The target is a bacterial type II toxin-antitoxin system VapC family toxin.

Target sequence: MGMNIVLDTNAVLYFLAGRLVDPLPLADYYISVITEIELLSYPLLNKDEETEIIAFLNDVTVLDLTKDVKKSAIYFRRHYRLKLPDALIVATAYSLKATLFTNDIKLLNIAELQVQGLVLKVES

Starting nanobody, numbered sequentially along the chain: QVQLQESGGGLVQAGGSLRLSCAASGSTSSIYFMGWYRQAPGKEREFVAGINRRGTITYADSVKGRFTISRDNDTVYLQMNSLKPEDTAVYYCAAGLGVLSRYEDLIAYWGQGTQVTVSS

A model of the two together, with the target as the first chain:
Amino acid sequence: MGMNIVLDTNAVLYFLAGRLVDPLPLADYYISVITEIELLSYPLLNKDEETEIIAFLNDVTVLDLTKDVKKSAIYFRRHYRLKLPDALIVATAYSLKATLFTNDIKLLNIAELQVQGLVLKVES
Amino acid sequence: QVQLQESGGGLVQAGGSLRLSCAASGSTSSIYFMGWYRQAPGKEREFVAGINRRGTITYADSVKGRFTISRDNDTVYLQMNSLKPEDTAVYYCAAGLGVLSRYEDLIAYWGQGTQVTVSS
Repeated sequence: MGMNIVLDTNAVLYFLAGRLVDPLPLADYYISVITEIELLSYPLLNKDEETEIIAFLNDVTVLDLTKDVKKSAIYFRRHYRLKLPDALIVATAYSLKATLFTNDIKLLNIAELQVQGLVLKVES
Repeated sequence: QVQLQESGGGLVQAGGSLRLSCAASGSTSSIYFMGWYRQAPGKEREFVAGINRRGTITYADSVKGRFTISRDNDTVYLQMNSLKPEDTAVYYCAAGLGVLSRYEDLIAYWGQGTQVTVSS
């Protein structure tokens, strides 16, 4: 079985910002359409930044919201009191039976998912 | 580990000029972006200017035409001309490690800050 990983929005941002201590493992990478929207709507993106985001989007699979994702998001939002974007991202990972990479403590505690944190480079 | 040291702050009359410097030391080969943020009393920290390894320069609208950022190796300079009392703030040097790293929450290293005070 090949490894399927969903990255939440902040995980993608840390990756693009060079903040990860370890390279991302070899896997099939997915993001929610919510994450795509959040990345491309960053304020005042310059050309280098936009080019990097587009290159990343071409290297991953972006998943649209389906009926199953919607049903799961309602459950996760109620049960874990998640903000709507988080609930949709979690539901995307759940529906795909993927591992979710996130440093959000609320998401790390979701029992129904395989969830893994990312080690970030130490701040000065 | 990267360390950033600001210098050049001080007190200046409106219309005057100051030149800030930020020297990076340590594992500086990992630095992609260097720049400046500022924080006035009671306000959120805001981006001022930055330069990346490809030579792309970005300025906040409030400083365009008055401030010039430049880089010499691991030292970044901010030439501040036509200073206004509104420029009064603590100025922080910032360093980022990747192309998408100039946003405040993604900055990897911060300096201690240097006070700039512009009197009217």

All structures here are computed rather than measured, as is every verdict on whether a mutation strengthens, weakens or maintains binding.

## Design 1: R102M and A108W

Together, R102M and A108W are predicted to strongly destabilize the complex. In the starting nanobody, CDR3 residue R102 forms a salt bridge with target E49 and a hydrogen bond to the L44 backbone, while A108 only grazes target R19 and E123. Methionine cannot replace those polar interactions, and tryptophan adds considerable bulk. The variant has no reliable docked model, so either could be responsible.

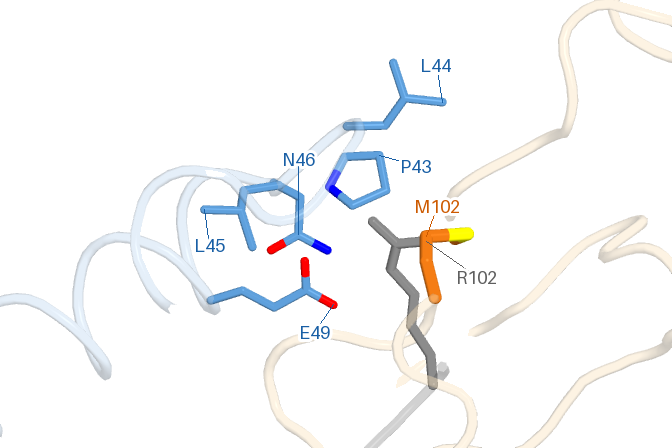
R102M overlaid on the earlier pose near target L44 and E49, with the old side chain gray, the new one orange and target residues blue. Only one of the repeated predictions is pictured each time, with dashes for its possible hydrogen bonds; a bond that most other predictions lack is treated as absent in the text.

## Design 2: G98Q, V99N and S101Y

A large destabilization is predicted for G98Q, V99N and S101Y. Binder G98 makes a backbone-to-backbone hydrogen bond with target A17, S101 rests against that same alanine, and V99 lies against target D48, E49 and E52. Larger side chains may crowd the close approach to A17, though the new contacts cannot be modelled with confidence.

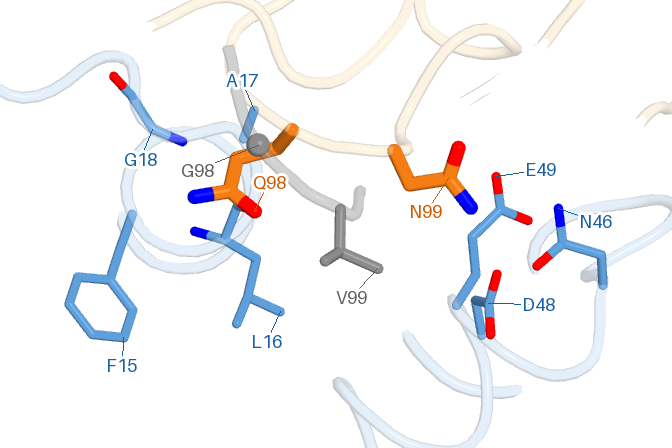
V99N and G98Q overlaid on the earlier pose beside target A17, D48 and E49.

## Design 3: L97I, D105L and L106H

This CDR3 trio, L97I, D105L and L106H, is expected to destabilize the complex severely. Binder L97 contacts target G18, and D105 only brushes R19. Binder L106 covers L13, Y14 and A17, a largely nonpolar patch on a target helix. A polar histidine is plausibly a poor match there, but the variant's placement is too uncertain to confirm it.

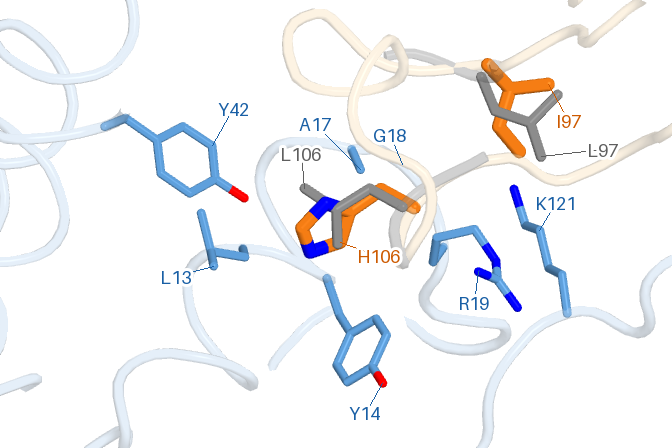
L106H and L97I with target L13, Y14, A17 and G18.

## Design 4: Y103G, L106M and A108Q

With Y103G, L106M and A108Q, predicted stability drops sharply. Binder Y103 lies against target Y42 and E49 and hydrogen-bonds to E49 and the P43 backbone. Glycine gives up the whole side chain and loosens the loop, while methionine is a floppier substitute for L106 on the helix patch. No dependable arrangement emerges to separate these effects from that of A108Q.

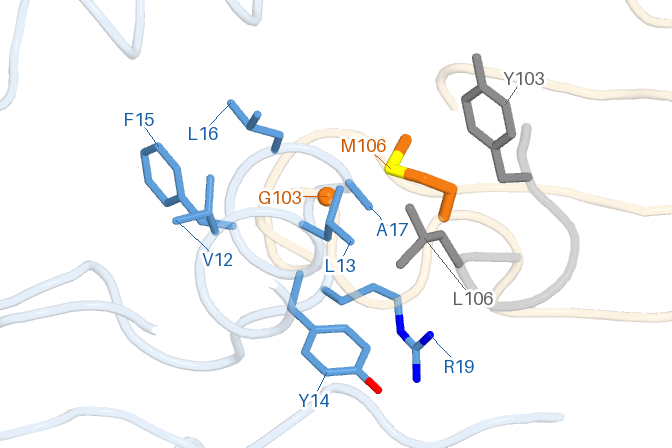
L106M and Y103G overlaid on the earlier pose near target L13, Y14 and A17.

## Design 5: L97F, G98L and R102Y

L97F, G98L and R102Y are computed to be heavily destabilizing as a set. The first two enlarge the binder where it runs close to target A17 and G18, and the third removes the salt bridge to target E49. Crowding around the G98 backbone hydrogen bond is a reasonable guess, with no trustworthy structure to check it against.

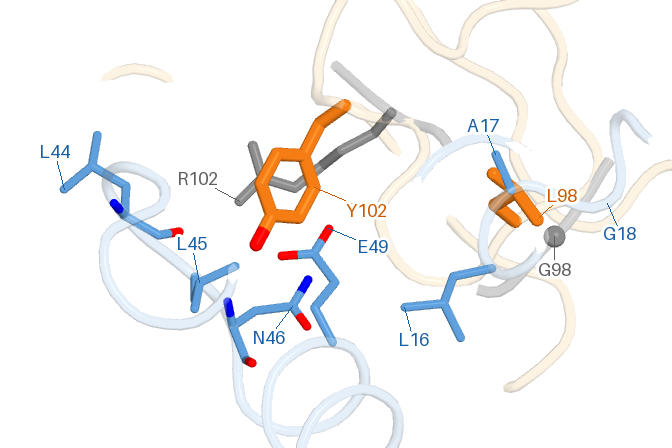
R102Y and G98L overlaid on the earlier pose with target A17, G18, L44 and E49.

## Design 6: S101D and Y109E

The pair S101D and Y109E is predicted to destabilize the complex greatly. Binder S101 sits against target A17, and Y109 against the target's terminal E123 and S124. The mutations put one carboxylate beside a nonpolar methyl group and another near a glutamate. Desolvation and charge repulsion could both contribute, although the binding geometry is unresolved.

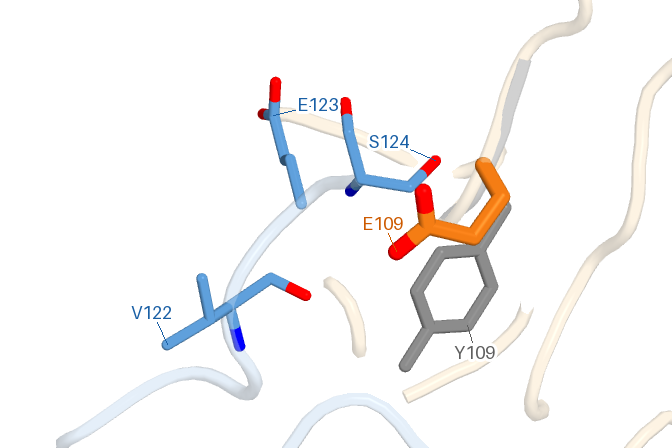
Y109E overlaid on the earlier pose next to target V122, E123 and S124.

## Design 7: L100K and I107F

Introducing L100K and I107F makes the modelled complex far less stable. Binder L100 nestles among target L16, E49 and I53, with a backbone hydrogen bond to L16, whereas I107 hardly reaches target R19. Lysine might seem a good partner for E49, but it also brings charge against hydrophobic neighbors. That cost is an inference, since the variant cannot be placed reliably.

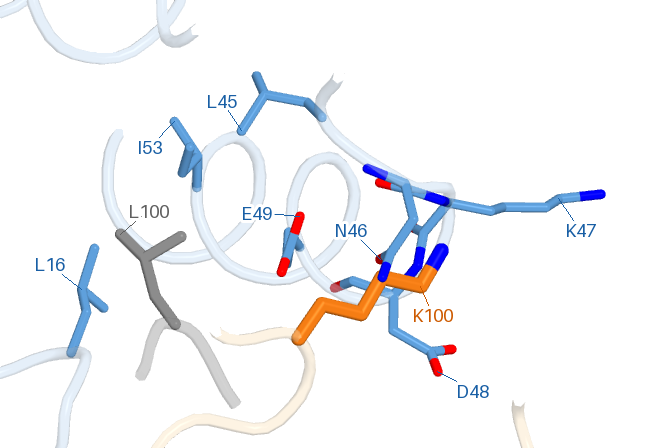
L100K overlaid on the earlier pose among target L16, E49 and I53.

## Design 8: G98S, S101I and Y103H

For G98S, S101I and Y103H, the prediction is a major destabilization. Both binder positions facing target A17 grow, and histidine has less reach than the tyrosine that bonded to target P43 and E49. Even serine may be awkward at 98 if the loop needs glycine's backbone freedom, but no convincing docked structure is available to show this.

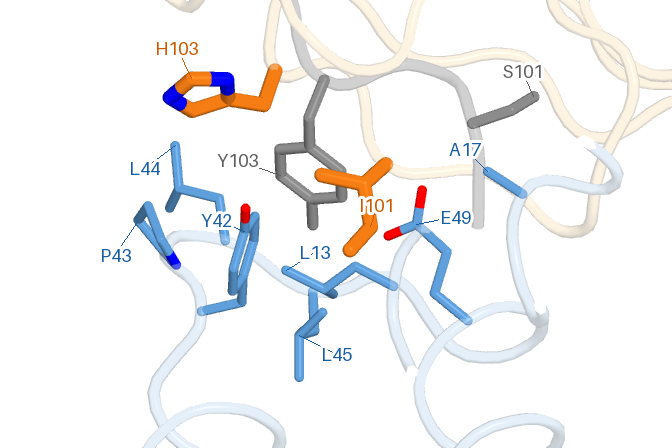
Y103H and S101I overlaid on the earlier pose near target A17, Y42, P43 and E49.

## Design 9: N52K and L106Y

Combining N52K with L106Y is expected to destabilize the complex by a wide margin. In CDR2, N52 hydrogen-bonds to target D48. Lysine offers a complementary charge but may be too long for that geometry, and tyrosine may overfill the space L106 occupies against target L13, Y14 and A17. The new contacts remain uncertain.

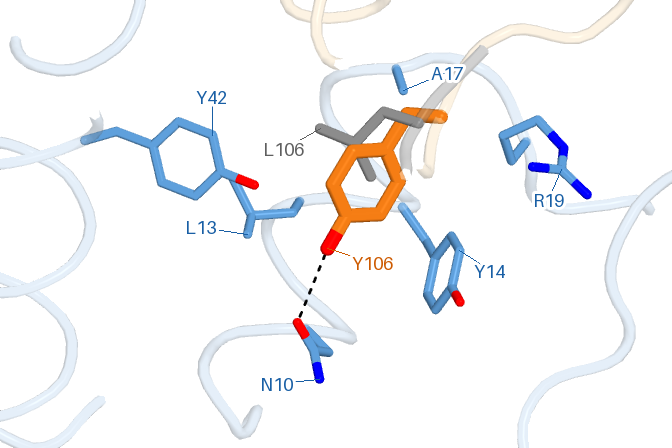
L106Y with target L13, Y14 and A17.

## Design 10: L100K, Y103I and L106S

L100K, Y103I and L106S bring a steep predicted destabilization, so the starting nanobody remains the running best. The binder gives up the leucines that cover target L16 and the L13, Y14 and A17 patch, along with the hydrogen bonds of Y103. Loss of hydrophobic burial is a likely explanation, though the model cannot settle on a binding mode.

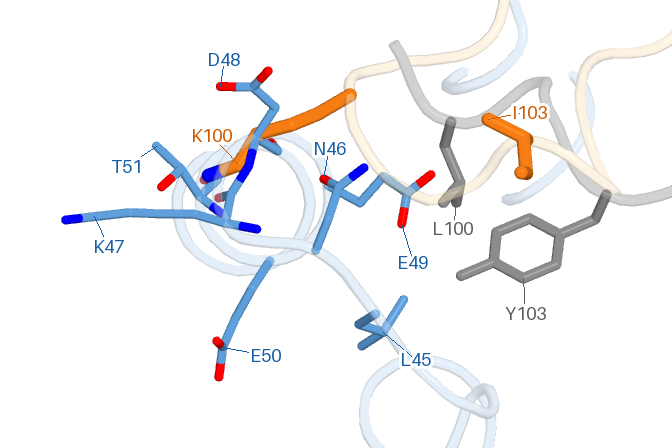
L100K and Y103I overlaid on the earlier pose near target L45, N46 and E49.

## Design 11: R102W, Y103K and A108Y

R102W, Y103K and A108Y together are predicted to stabilize the complex, and all three carry forward into a new running best.

Binder W102 gives up the arginine's salt bridge but spreads across target Y42, L44, L45 and E49, with hydrogen bonds to E49 and the L44 backbone. An indole suits this mixed surface because it combines a broad nonpolar face with an NH donor. Binder K103 drops the tyrosine's contacts and leans on target L13, presumably through its aliphatic stem. Y108 reaches much farther than alanine, lying along target R19, K121, V122 and E123 and hydrogen-bonding to the V122 backbone.

The rest of the interface adjusts too. Binder framework residue F47 and CDR2 residue T58 now meet target L44, and T56 meets N46. Meanwhile, binder V99 loses contact with target D48, L100 with I53, and S101 with A17. The wider coverage of the target's loops probably outweighs these losses, but no single mutation can take the credit.

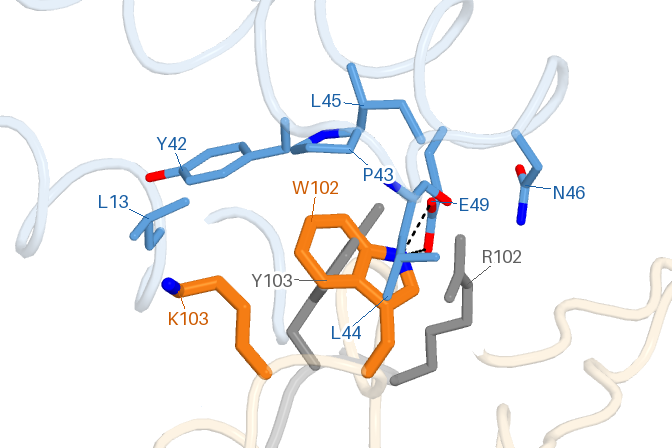
R102W and Y103K with target L13, Y42, L44, L45 and E49.

## Design 12: L97V and D105E

Against the new running best, L97V and D105E are predicted to be strongly destabilizing. Binder L97 now only skims target A17, G18 and K121, and D105 has a backbone hydrogen bond to target R19. These contacts do not explain so large a change, and the variant yields no credible docked model.

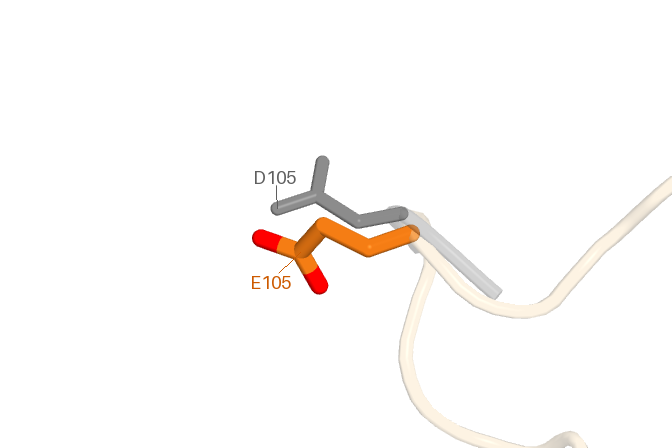
D105E overlaid on the earlier pose, with no target residue close enough to be drawn.

## Design 13: V99T and L106I

V99T with L106I also leaves the computed complex much less stable. Binder V99 touches target L16, E49 and E52, and threonine swaps one of its methyl groups for a hydroxyl. Isoleucine keeps L106's hydrophobicity against target L13, Y14 and A17 but branches closer to the backbone. With the docking uncertain, one can only infer that polarity at 99 or exact shape at 106 matters.

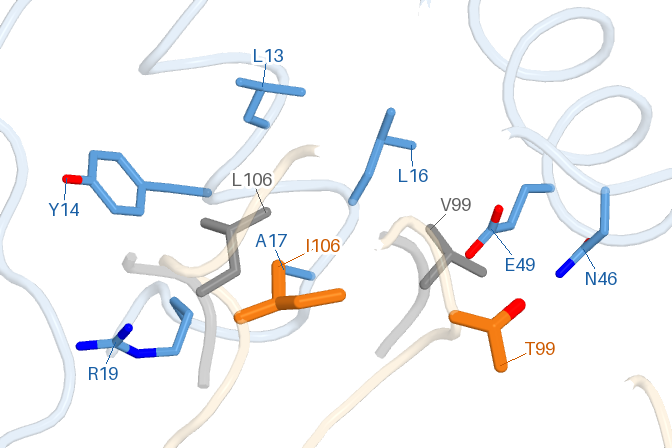
L106I and V99T overlaid on the earlier pose beside target L13, Y14, L16, A17 and E49.

## Design 14: L97I, L100G and Y109I

A pronounced destabilization is expected from L97I, L100G and Y109I. Binder L97 and Y109 are marginal contacts in the running best, but L100 sits against target L16 and E49, with a backbone hydrogen bond to E49. Glycine would leave that space empty and add flexibility. This makes L100G a natural suspect, although the variant's placement is unreliable.

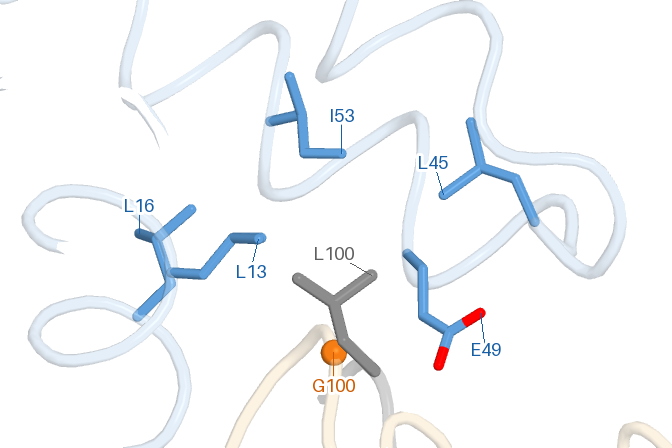
L100G with target L13, L16, L45, E49 and I53.

## Design 15: D105E and Y108F

The pairing of D105E and Y108F is predicted to stabilize the complex, and both are kept in the new running best. Binder E105 retains the backbone hydrogen bond to target R19. F108 loses the tyrosine's bond to the target V122 backbone yet still covers R19, K121, V122 and E123, and binder Y109 regains its contact with E123.

The hydroxyl at 108 therefore looks dispensable, with the ring probably doing the work against valine and the aliphatic parts of the charged residues. The contacts do not clearly account for the gain. D105E also appeared in design 12, which points to L97V, or its combination with D105E, as the problem there.

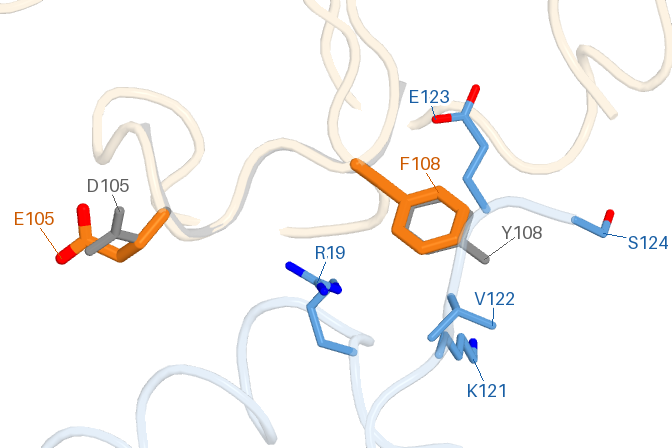
Y108F and D105E with target R19, K121, V122 and E123.

## Design 16: T56S and T58Y

In CDR2, T56S and T58Y are predicted to destabilize the complex. Binder S56 hydrogen-bonds to target N46 but loses the threonine's bond to D48. Y58 leaves target L44 to lie against N46 and E49, hydrogen-bonding to both. Elsewhere, binder N52 loses its bond to target D48, and V99 its contact with E52. The new polar interactions apparently do not make up for the weaker hold on D48 and L44.

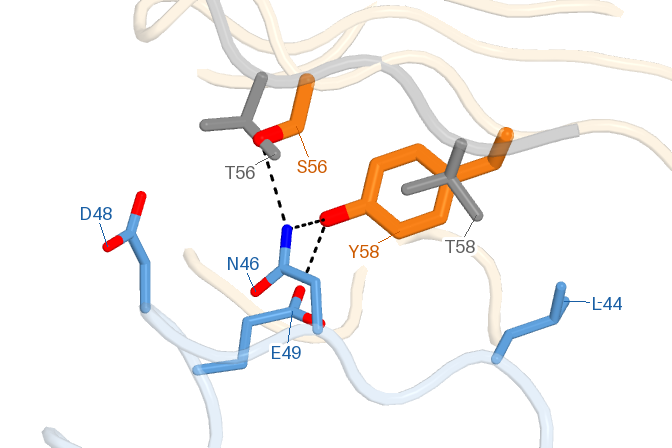
T58Y and T56S with target L44, N46, D48 and E49.

## Design 17: G98L and I107Q

Finally, G98L and I107Q are computed to destabilize the complex drastically. Binder I107 has only a glancing contact with target R19, while G98 holds the backbone hydrogen bond to target A17. No reliable structure results, but every design that replaces this glycine fares badly, consistent with little tolerance for a side chain there.

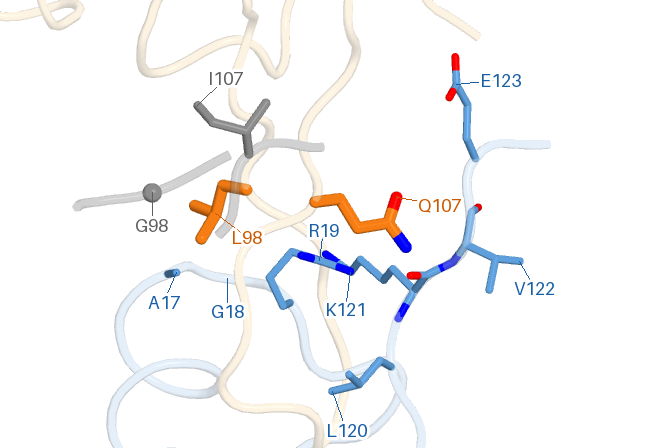
G98L and I107Q overlaid on the earlier pose near target A17, G18 and R19.

## What this target wants from a binder

The overall best is design 15, carrying R102W, Y103K, D105E and A108F relative to the start. Its complex is predicted to be far more stable than the starting one, with moderate confidence in the modelled interface.

Final sequence: QVQLQESGGGLVQAGGSLRLSCAASGSTSSIYFMGWYRQAPGKEREFVAGINRRGTITYADSVKGRFTISRDNDTVYLQMNSLKPEDTAVYYCAAGLGVLSWKEELIFYWGQGTQVTVSS

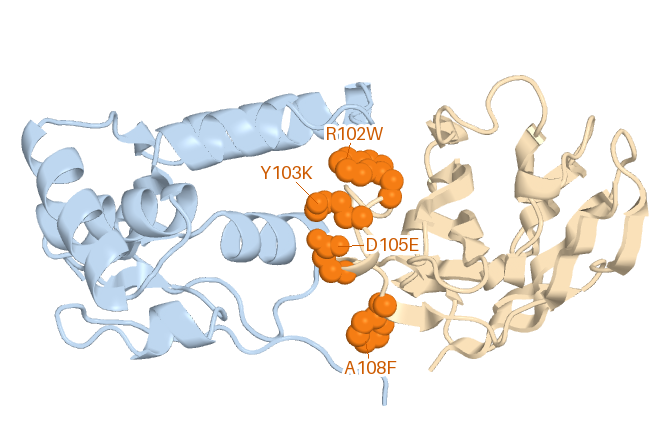
The whole final complex, with the target pale blue, the binder pale orange and the side chains that differ from the start as orange spheres.

The predictions favor a CDR3 that fits closely against the target helix spanning L13 to A17. That means glycine at binder position 98 for the backbone bond to A17, and aliphatic V99, L100 and L106 to cover L16 and the L13, Y14 and A17 patch. They also favor aromatic coverage of the target's loops, with W102 across Y42, L44 and L45 while bonding to E49, and F108 along R19 and K121 to E123. Binder K103 adds contact with target L13 and Y42, and E105 holds target R19 through a backbone bond.

Outside CDR3, the preferred arrangement keeps binder N52 and T56 hydrogen-bonded to target D48, R54 in a salt bridge with it, and F47 and T58 against target L44.

The predictions argue against adding a side chain at binder position 98, enlarging S101 or reshaping L97. They also disfavor putting polar or differently shaped residues at 99, 100 and 106, and trading the D48 bonds for new ones nearby. Since every design changes several residues at once, these preferences are firmer for the combinations than for any single mutation.